The target was a thioesterase domain-containing protein from Oxalobacteraceae, or possibly one domain of it: MEKIKQQYEVGGREGSAPHFKALLGFERLESPEGSAIVELKLRQEHCNFKGTVHGGVVMTLIDVAGYWAGVKKDVSEHIASTVSMNCSFLRGTGLAQTTSLRAEAQITKRGRSMYFSTIKVYACPGGEMLASGQGVFSVAQPR

The starting binder was a nanobody of 113 residues: QVQLVESGGGLVQPGRSLRLSCAASGYTISGAIMAWYRQAPGKQRELVASIYSLDSTYYADSVKGRFTISRDNGKNTVYLQMNSLKPEDTAVYYCNVPNKDYWGQGTQVTVSS

In silico complex, binder last:
Amino acid sequence: MEKIKQQYEVGGREGSAPHFKALLGFERLESPEGSAIVELKLRQEHCNFKGTVHGGVVMTLIDVAGYWAGVKKDVSEHIASTVSMNCSFLRGTGLAQTTSLRAEAQITKRGRSMYFSTIKVYACPGGEMLASGQGVFSVAQPR
Amino acid sequence: QVQLVESGGGLVQPGRSLRLSCAASGYTISGAIMAWYRQAPGKQRELVASIYSLDSTYYADSVKGRFTISRDNGKNTVYLQMNSLKPEDTAVYYCNVPNKDYWGQGTQVTVSS
């Protein structure tokens, strides 16, 4: 309990302020253009009282990976927002059999003001597909 | 009629290398998750390596840094490059499609001096 309180104490001015990425602990891996891979090393805090990963955690990975598929890693001031997303939950998992979650997203269509992504979430190590989804993201309008 | 055919196993001395191949037919490996498992005598089958649909990988701790999973979509074939082999790597190695429960027949790898 004390470690969690200390982690969320706002103290840093140089990118050490707590934020959702740091809270949940997901990170973006290298991936081809027009795609994104997001990994989340599982912790007890990601699970419900029965030890099953919360659906909200899975939905977060779908949202983030879908969004990042249209945003270059470490390069862009590209601003996008989630317009809509859907998720089909196929199977649950927990810390007993799963070390991390891996979300893989690909752009299926890019328009002038929006892009569309498909996302799949897998258990690692086993490779079991836990969920799939689609997302629609709007891009800030310069012209 | 999905078939997974492993090849490339054999008897080698410790410290040597082998490359296993898994040729798939009736199933397209491009964009799929593919895995290698192994089973030593008297032991449970264990995951060795996986390659995910965007080619990110996973390795069991016992093989990290020594083994590399890859694929050639044009040949519809998955590979396992096994370097710095140890006697503990002795097992039957199986190619697998997670989520579909497709398995090859296995190829024997024996690491012995």

The site combined target strands carrying I37, R102, E104, Q106 and Y122 with a loop running from P125 to E128. The binder's CDR2 made most of the contacts, assisted by I33 in CDR1, N99 in CDR3 and framework residue L47. Numbering is sequential along each chain, with no antibody scheme applied.

All structures and binding outcomes here were computed, with no affinity measurements behind them. Each design was made from the running best, initially the starting nanobody.

The first design carried Y52→R in CDR2. The tyrosine had rested against target Y122, C124 and G127 and hydrogen-bonded to the backbone of A123 and P125. Predicted affinity fell. No reliable binding pose emerged, suggesting that a flexible, charged chain was a poor substitute for the ring.

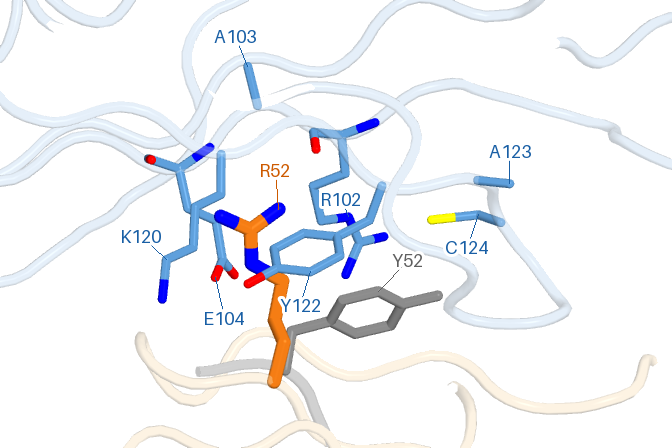
Binder Y52→R is overlaid on the earlier pose near target R102, Y122 and C124, with the old side chain gray, the new one orange and target residues blue. The close-ups each come from a single predicted structure, whose polar contacts are dashed; the discussion ignores those that don't recur across predictions.

Next came I33→F in CDR1, where isoleucine had touched target Y122 and G127. The modelled interaction got weaker, and the binder's placement became uncertain. The larger ring may have been hard to accommodate in this sequence.

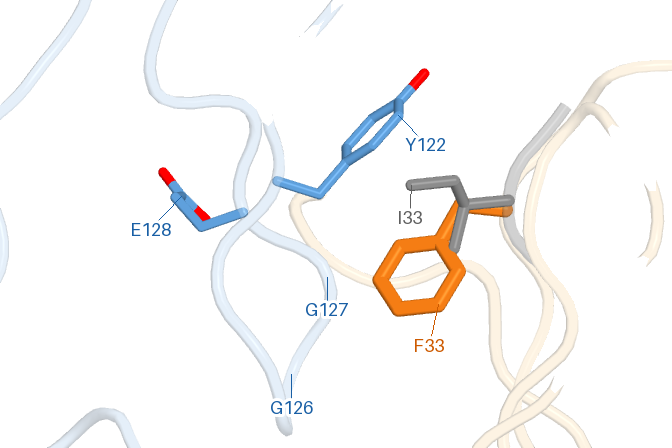
Binder I33→F is shown beside target Y122, G126 and G127.

L54→K + S56→V changed CDR2 where it met the strands. L54 had packed against target I37, E104 and Q106, while S56 touched I37 and hydrogen-bonded to R102 and E104. This design was predicted to bind more weakly. It had no dependable pose; either lysine's charge or the loss of serine's hydroxyl could have been responsible.

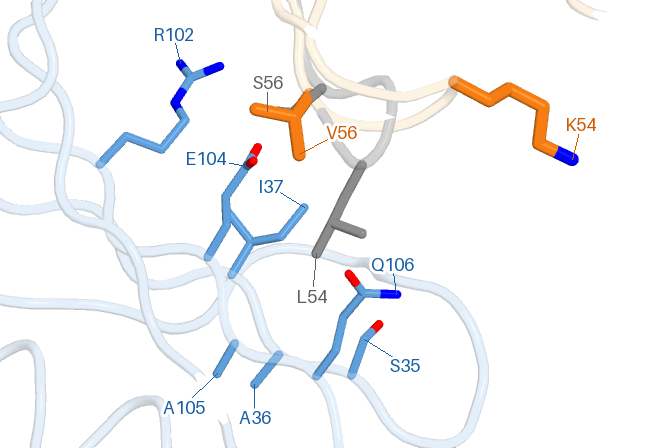
Binder L54→K + S56→V is overlaid on the earlier pose by target I37, R102 and E104.

L54→N replaced only the leucine lying against target I37, E104 and Q106. Predicted affinity decreased, and the complex could not be modelled with confidence. Polar asparagine probably could not reproduce leucine's hydrophobic packing.

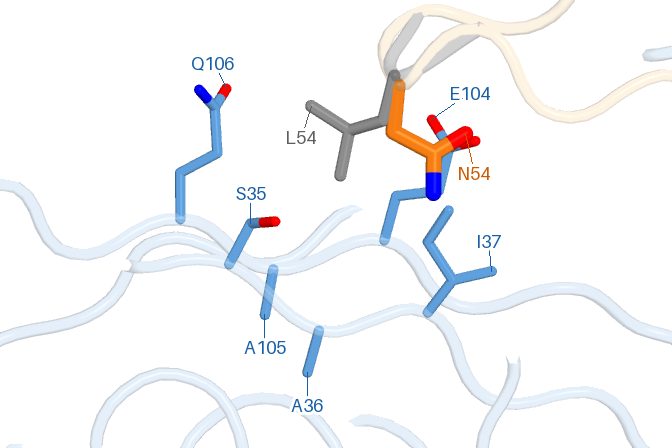
Binder L54→N appears on the earlier pose with target I37, E104 and Q106.

Y52→T + Y58→G exchanged two CDR2 tyrosines, the first lying against target Y122, C124 and G127, the second against P125. The result was inferior by the score. With no trustworthy pose, lost aromatic surface was a plausible cause, though the two mutations could not be separated.

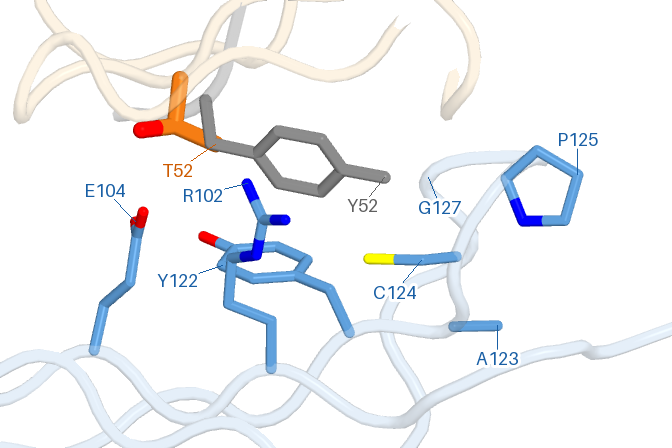
Binder Y52→T is superimposed on the earlier pose near target Y122, C124 and P125.

In L54→Y + S56→D, the leucine beside target I37 became aromatic, and the serine bonded to target R102 and E104 became acidic. Predicted affinity fell, leaving the arrangement unresolved. Aspartate might have been repelled by E104, or tyrosine might have been too bulky.

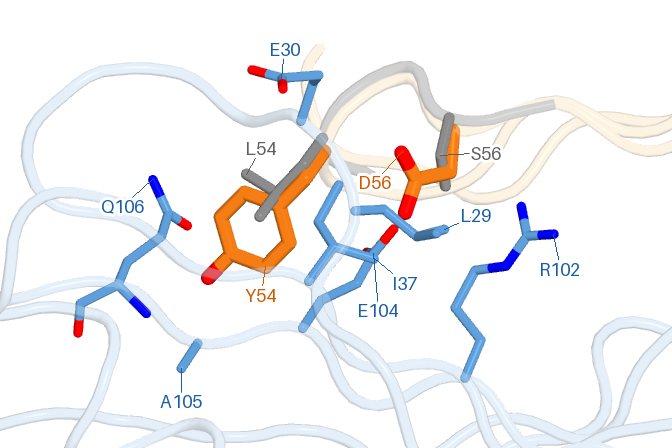
Binder L54→Y + S56→D is placed on the earlier pose beside target I37, R102 and E104.

S56→G + P98→M altered that same serine and a CDR3 proline that only grazed target G126. The modelled interaction weakened, and no convincing pose was found. Glycine has no hydroxyl and loosens the backbone, which may have mattered, although methionine could also have contributed.

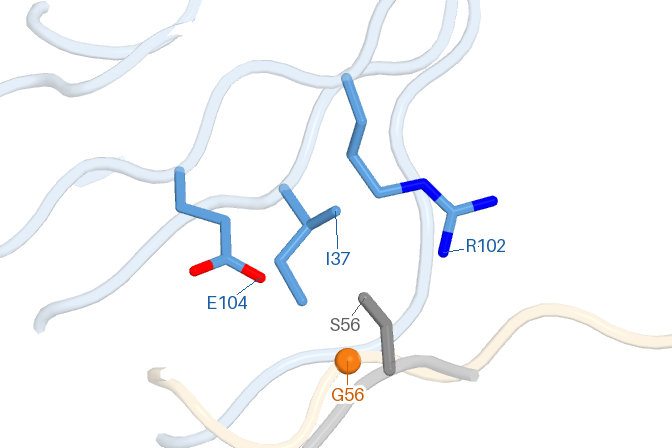
Binder S56→G is shown with target I37, R102 and E104.

Y52→F + P98→D removed the hydroxyl from the ring beside target Y122 and replaced the proline near target G126. Predicted affinity was about unchanged, so the starting nanobody remained the running best. F52 packed against target R102, Y122, C124 and G127 without tyrosine's hydrogen bonds. D98 made no lasting contact, and binder N99 lost its bond to target G127. The ring at 52 therefore seemed more important than its hydroxyl.

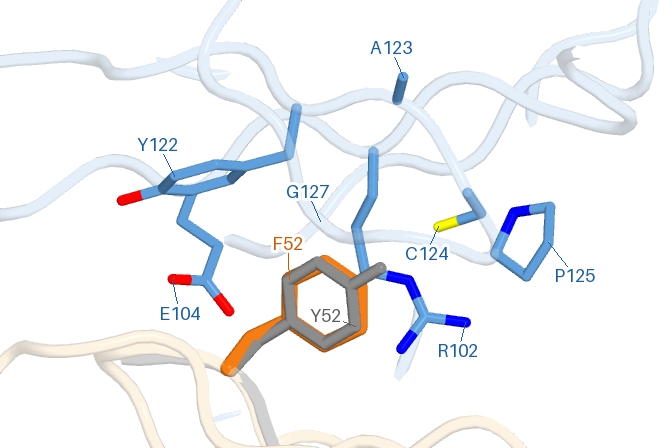
Binder Y52→F sits among target R102, Y122, C124 and G127.

I33→R + L54→Y replaced two aliphatic residues, which had touched target Y122 and G127, and target I37, E104 and Q106, respectively. The pair was predicted to bind more weakly and could not be placed reliably. Both new side chains were larger, so crowding was possible at either position.

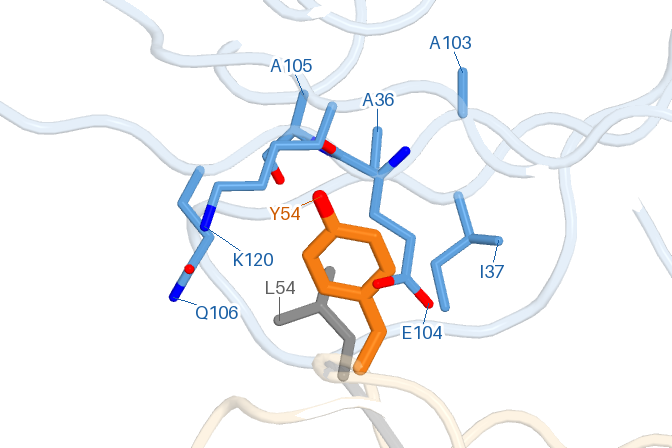
Binder L54→Y is overlaid on the earlier pose near target I37, E104 and Q106.

Y58→H put a smaller ring where tyrosine had leaned on target P125. Predicted affinity stayed about level, and the mutation was not kept. Histidine still covered the proline, which probably explained the tolerance, although binder Y52 lost its hydrogen bond to that residue's backbone.

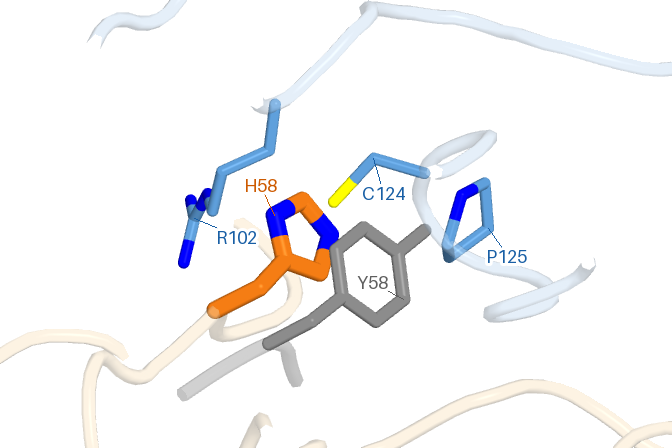
Binder Y58→H is shown next to target C124 and P125.

S50→D + Y58→H combined that ring exchange at target P125 with mutation of a CDR2 serine that had scarcely reached the same proline. Predicted affinity rose, making this the running best. D50 hydrogen-bonded to the backbone of target G126, and H58 packed against C124 and P125. Binder P98 settled against target G126, while binder Y52 again lost its bond to P125. Since Y58→H alone had changed little, the gain probably came from aspartate accepting a backbone hydrogen bond, perhaps with help from histidine.

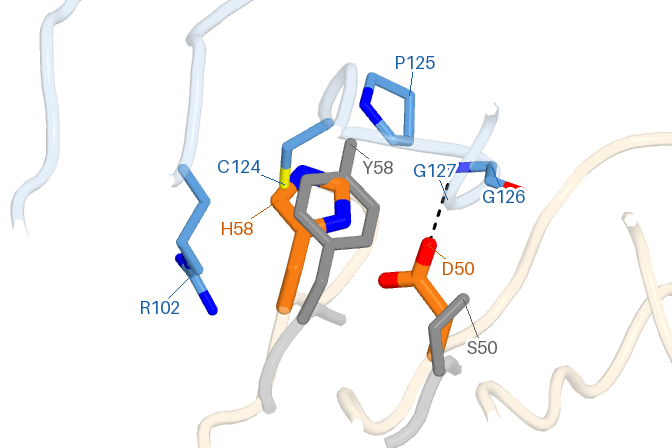
Binder S50→D + Y58→H appears with target C124, P125 and G126.

On this background, I33→F + S53→F changed the isoleucine against target Y122 and G127 and a CDR2 serine hydrogen-bonded to target E104. Predicted affinity fell sharply, and no credible pose remained. Swapping a small hydrogen-bond donor for a bulky ring beside a carboxylate was a likely cost, though S53→F was never tested alone.

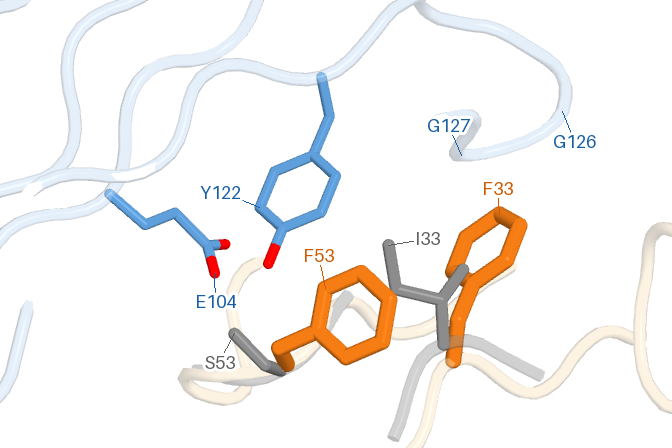
Binder I33→F + S53→F is shown with target E104, Y122 and G127.

D55→N + P98→D neutralized a CDR2 aspartate with no persistent target contact and replaced the proline now resting on target G126. The design was superior by the score, and both mutations were carried forward. Neither new residue held a steady contact, and binder N99 lost its bond to target G127, so the contacts did not explain the gain.

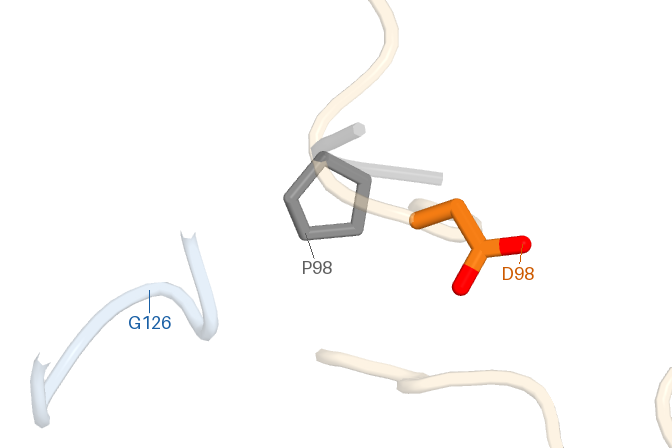
Binder P98→D is shown with target G126.

I33→F was then made alone in the new running best, again replacing the isoleucine against target Y122 and G127. Predicted affinity increased, and the mutation was kept. F33 lay over target G126 and G127, glycines whose exposed backbone can suit a flat ring. Binder Y52 gained packing on target R102, binder S53 met target Y122, and binder N99 recovered its bond to G127. Because the same mutation had lowered predicted affinity in the starting nanobody, its benefit apparently depended on one or more of the intervening changes.

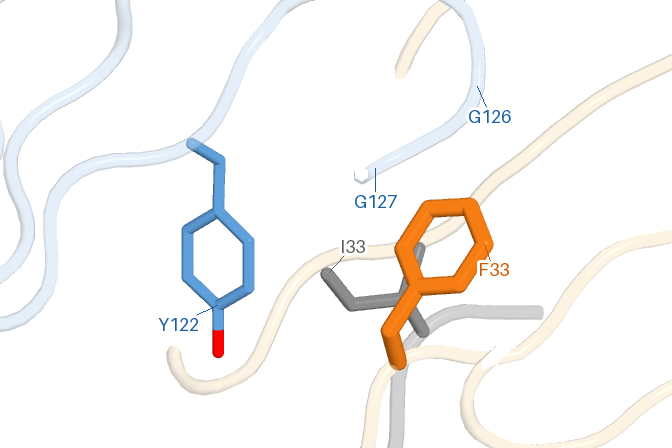
Binder I33→F appears beside target Y122, G126 and G127.

F33→Q exchanged the ring over target G126 and G127 for a flexible amide. The modelled interaction got weaker. Q33 touched target Y122 and G127, and binder D50 gained packing on G126, but these contacts seemingly did not make up for the aromatic face.

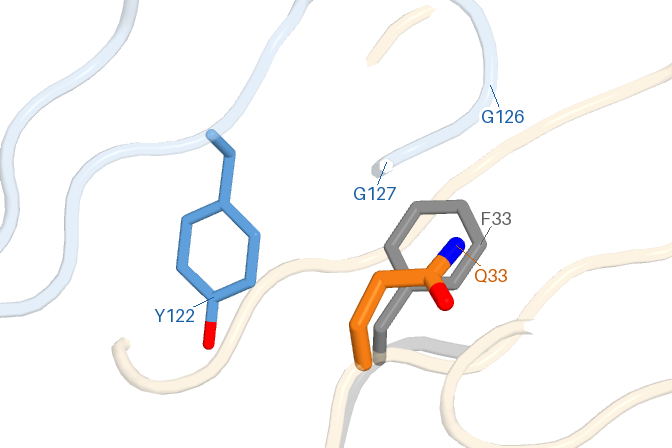
Binder F33→Q is shown against target Y122, G126 and G127.

The best design overall carried I33→F + S50→D + D55→N + Y58→H + P98→D. It had a confidently modelled interface and was predicted to bind far more tightly than the start. Its sequence was: QVQLVESGGGLVQPGRSLRLSCAASGYTISGAFMAWYRQAPGKQRELVADIYSLNSTHYADSVKGRFTISRDNGKNTVYLQMNSLKPEDTAVYYCNVDNKDYWGQGTQVTVSS

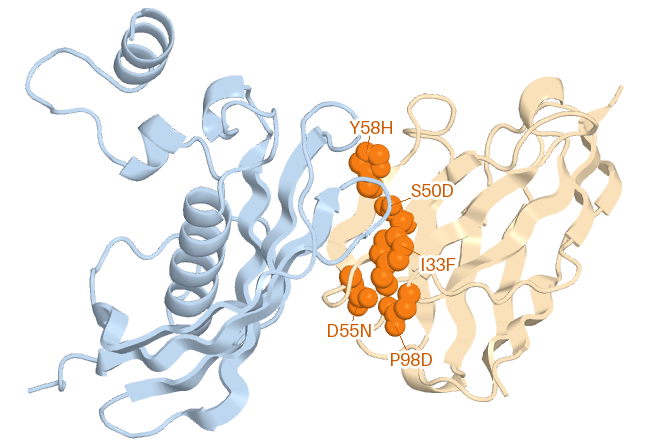
The whole final complex has the target in pale blue and the binder in pale orange, with side chains that differ from the start as orange spheres.

Along the target's strands, the predictions favored keeping the binder's CDR2 contacts: small hydroxyl side chains at 53 and 56 for target E104 and R102, leucine at 54 against target I37, and backbone hydrogen bonds from 53, 54 and 57. Around the target's loop, they favored an aromatic ring at binder 52, tyrosine or histidine at 58 against target P125, and aspartate at 50 for the backbone of target G126. Binder L47 and N99 also contacted this loop but were never varied. Phenylalanine at 33 helped only with binder D50, N55, H58 and D98 present, and N55 and D98 were favored together for no evident structural reason.

The predictions argued against arginine at 52, asparagine at 54, and glutamine in place of phenylalanine at 33. Every design that removed the ring at 52 or replaced binder S53, L54 or S56 lost predicted affinity, although the serines were only changed alongside other mutations.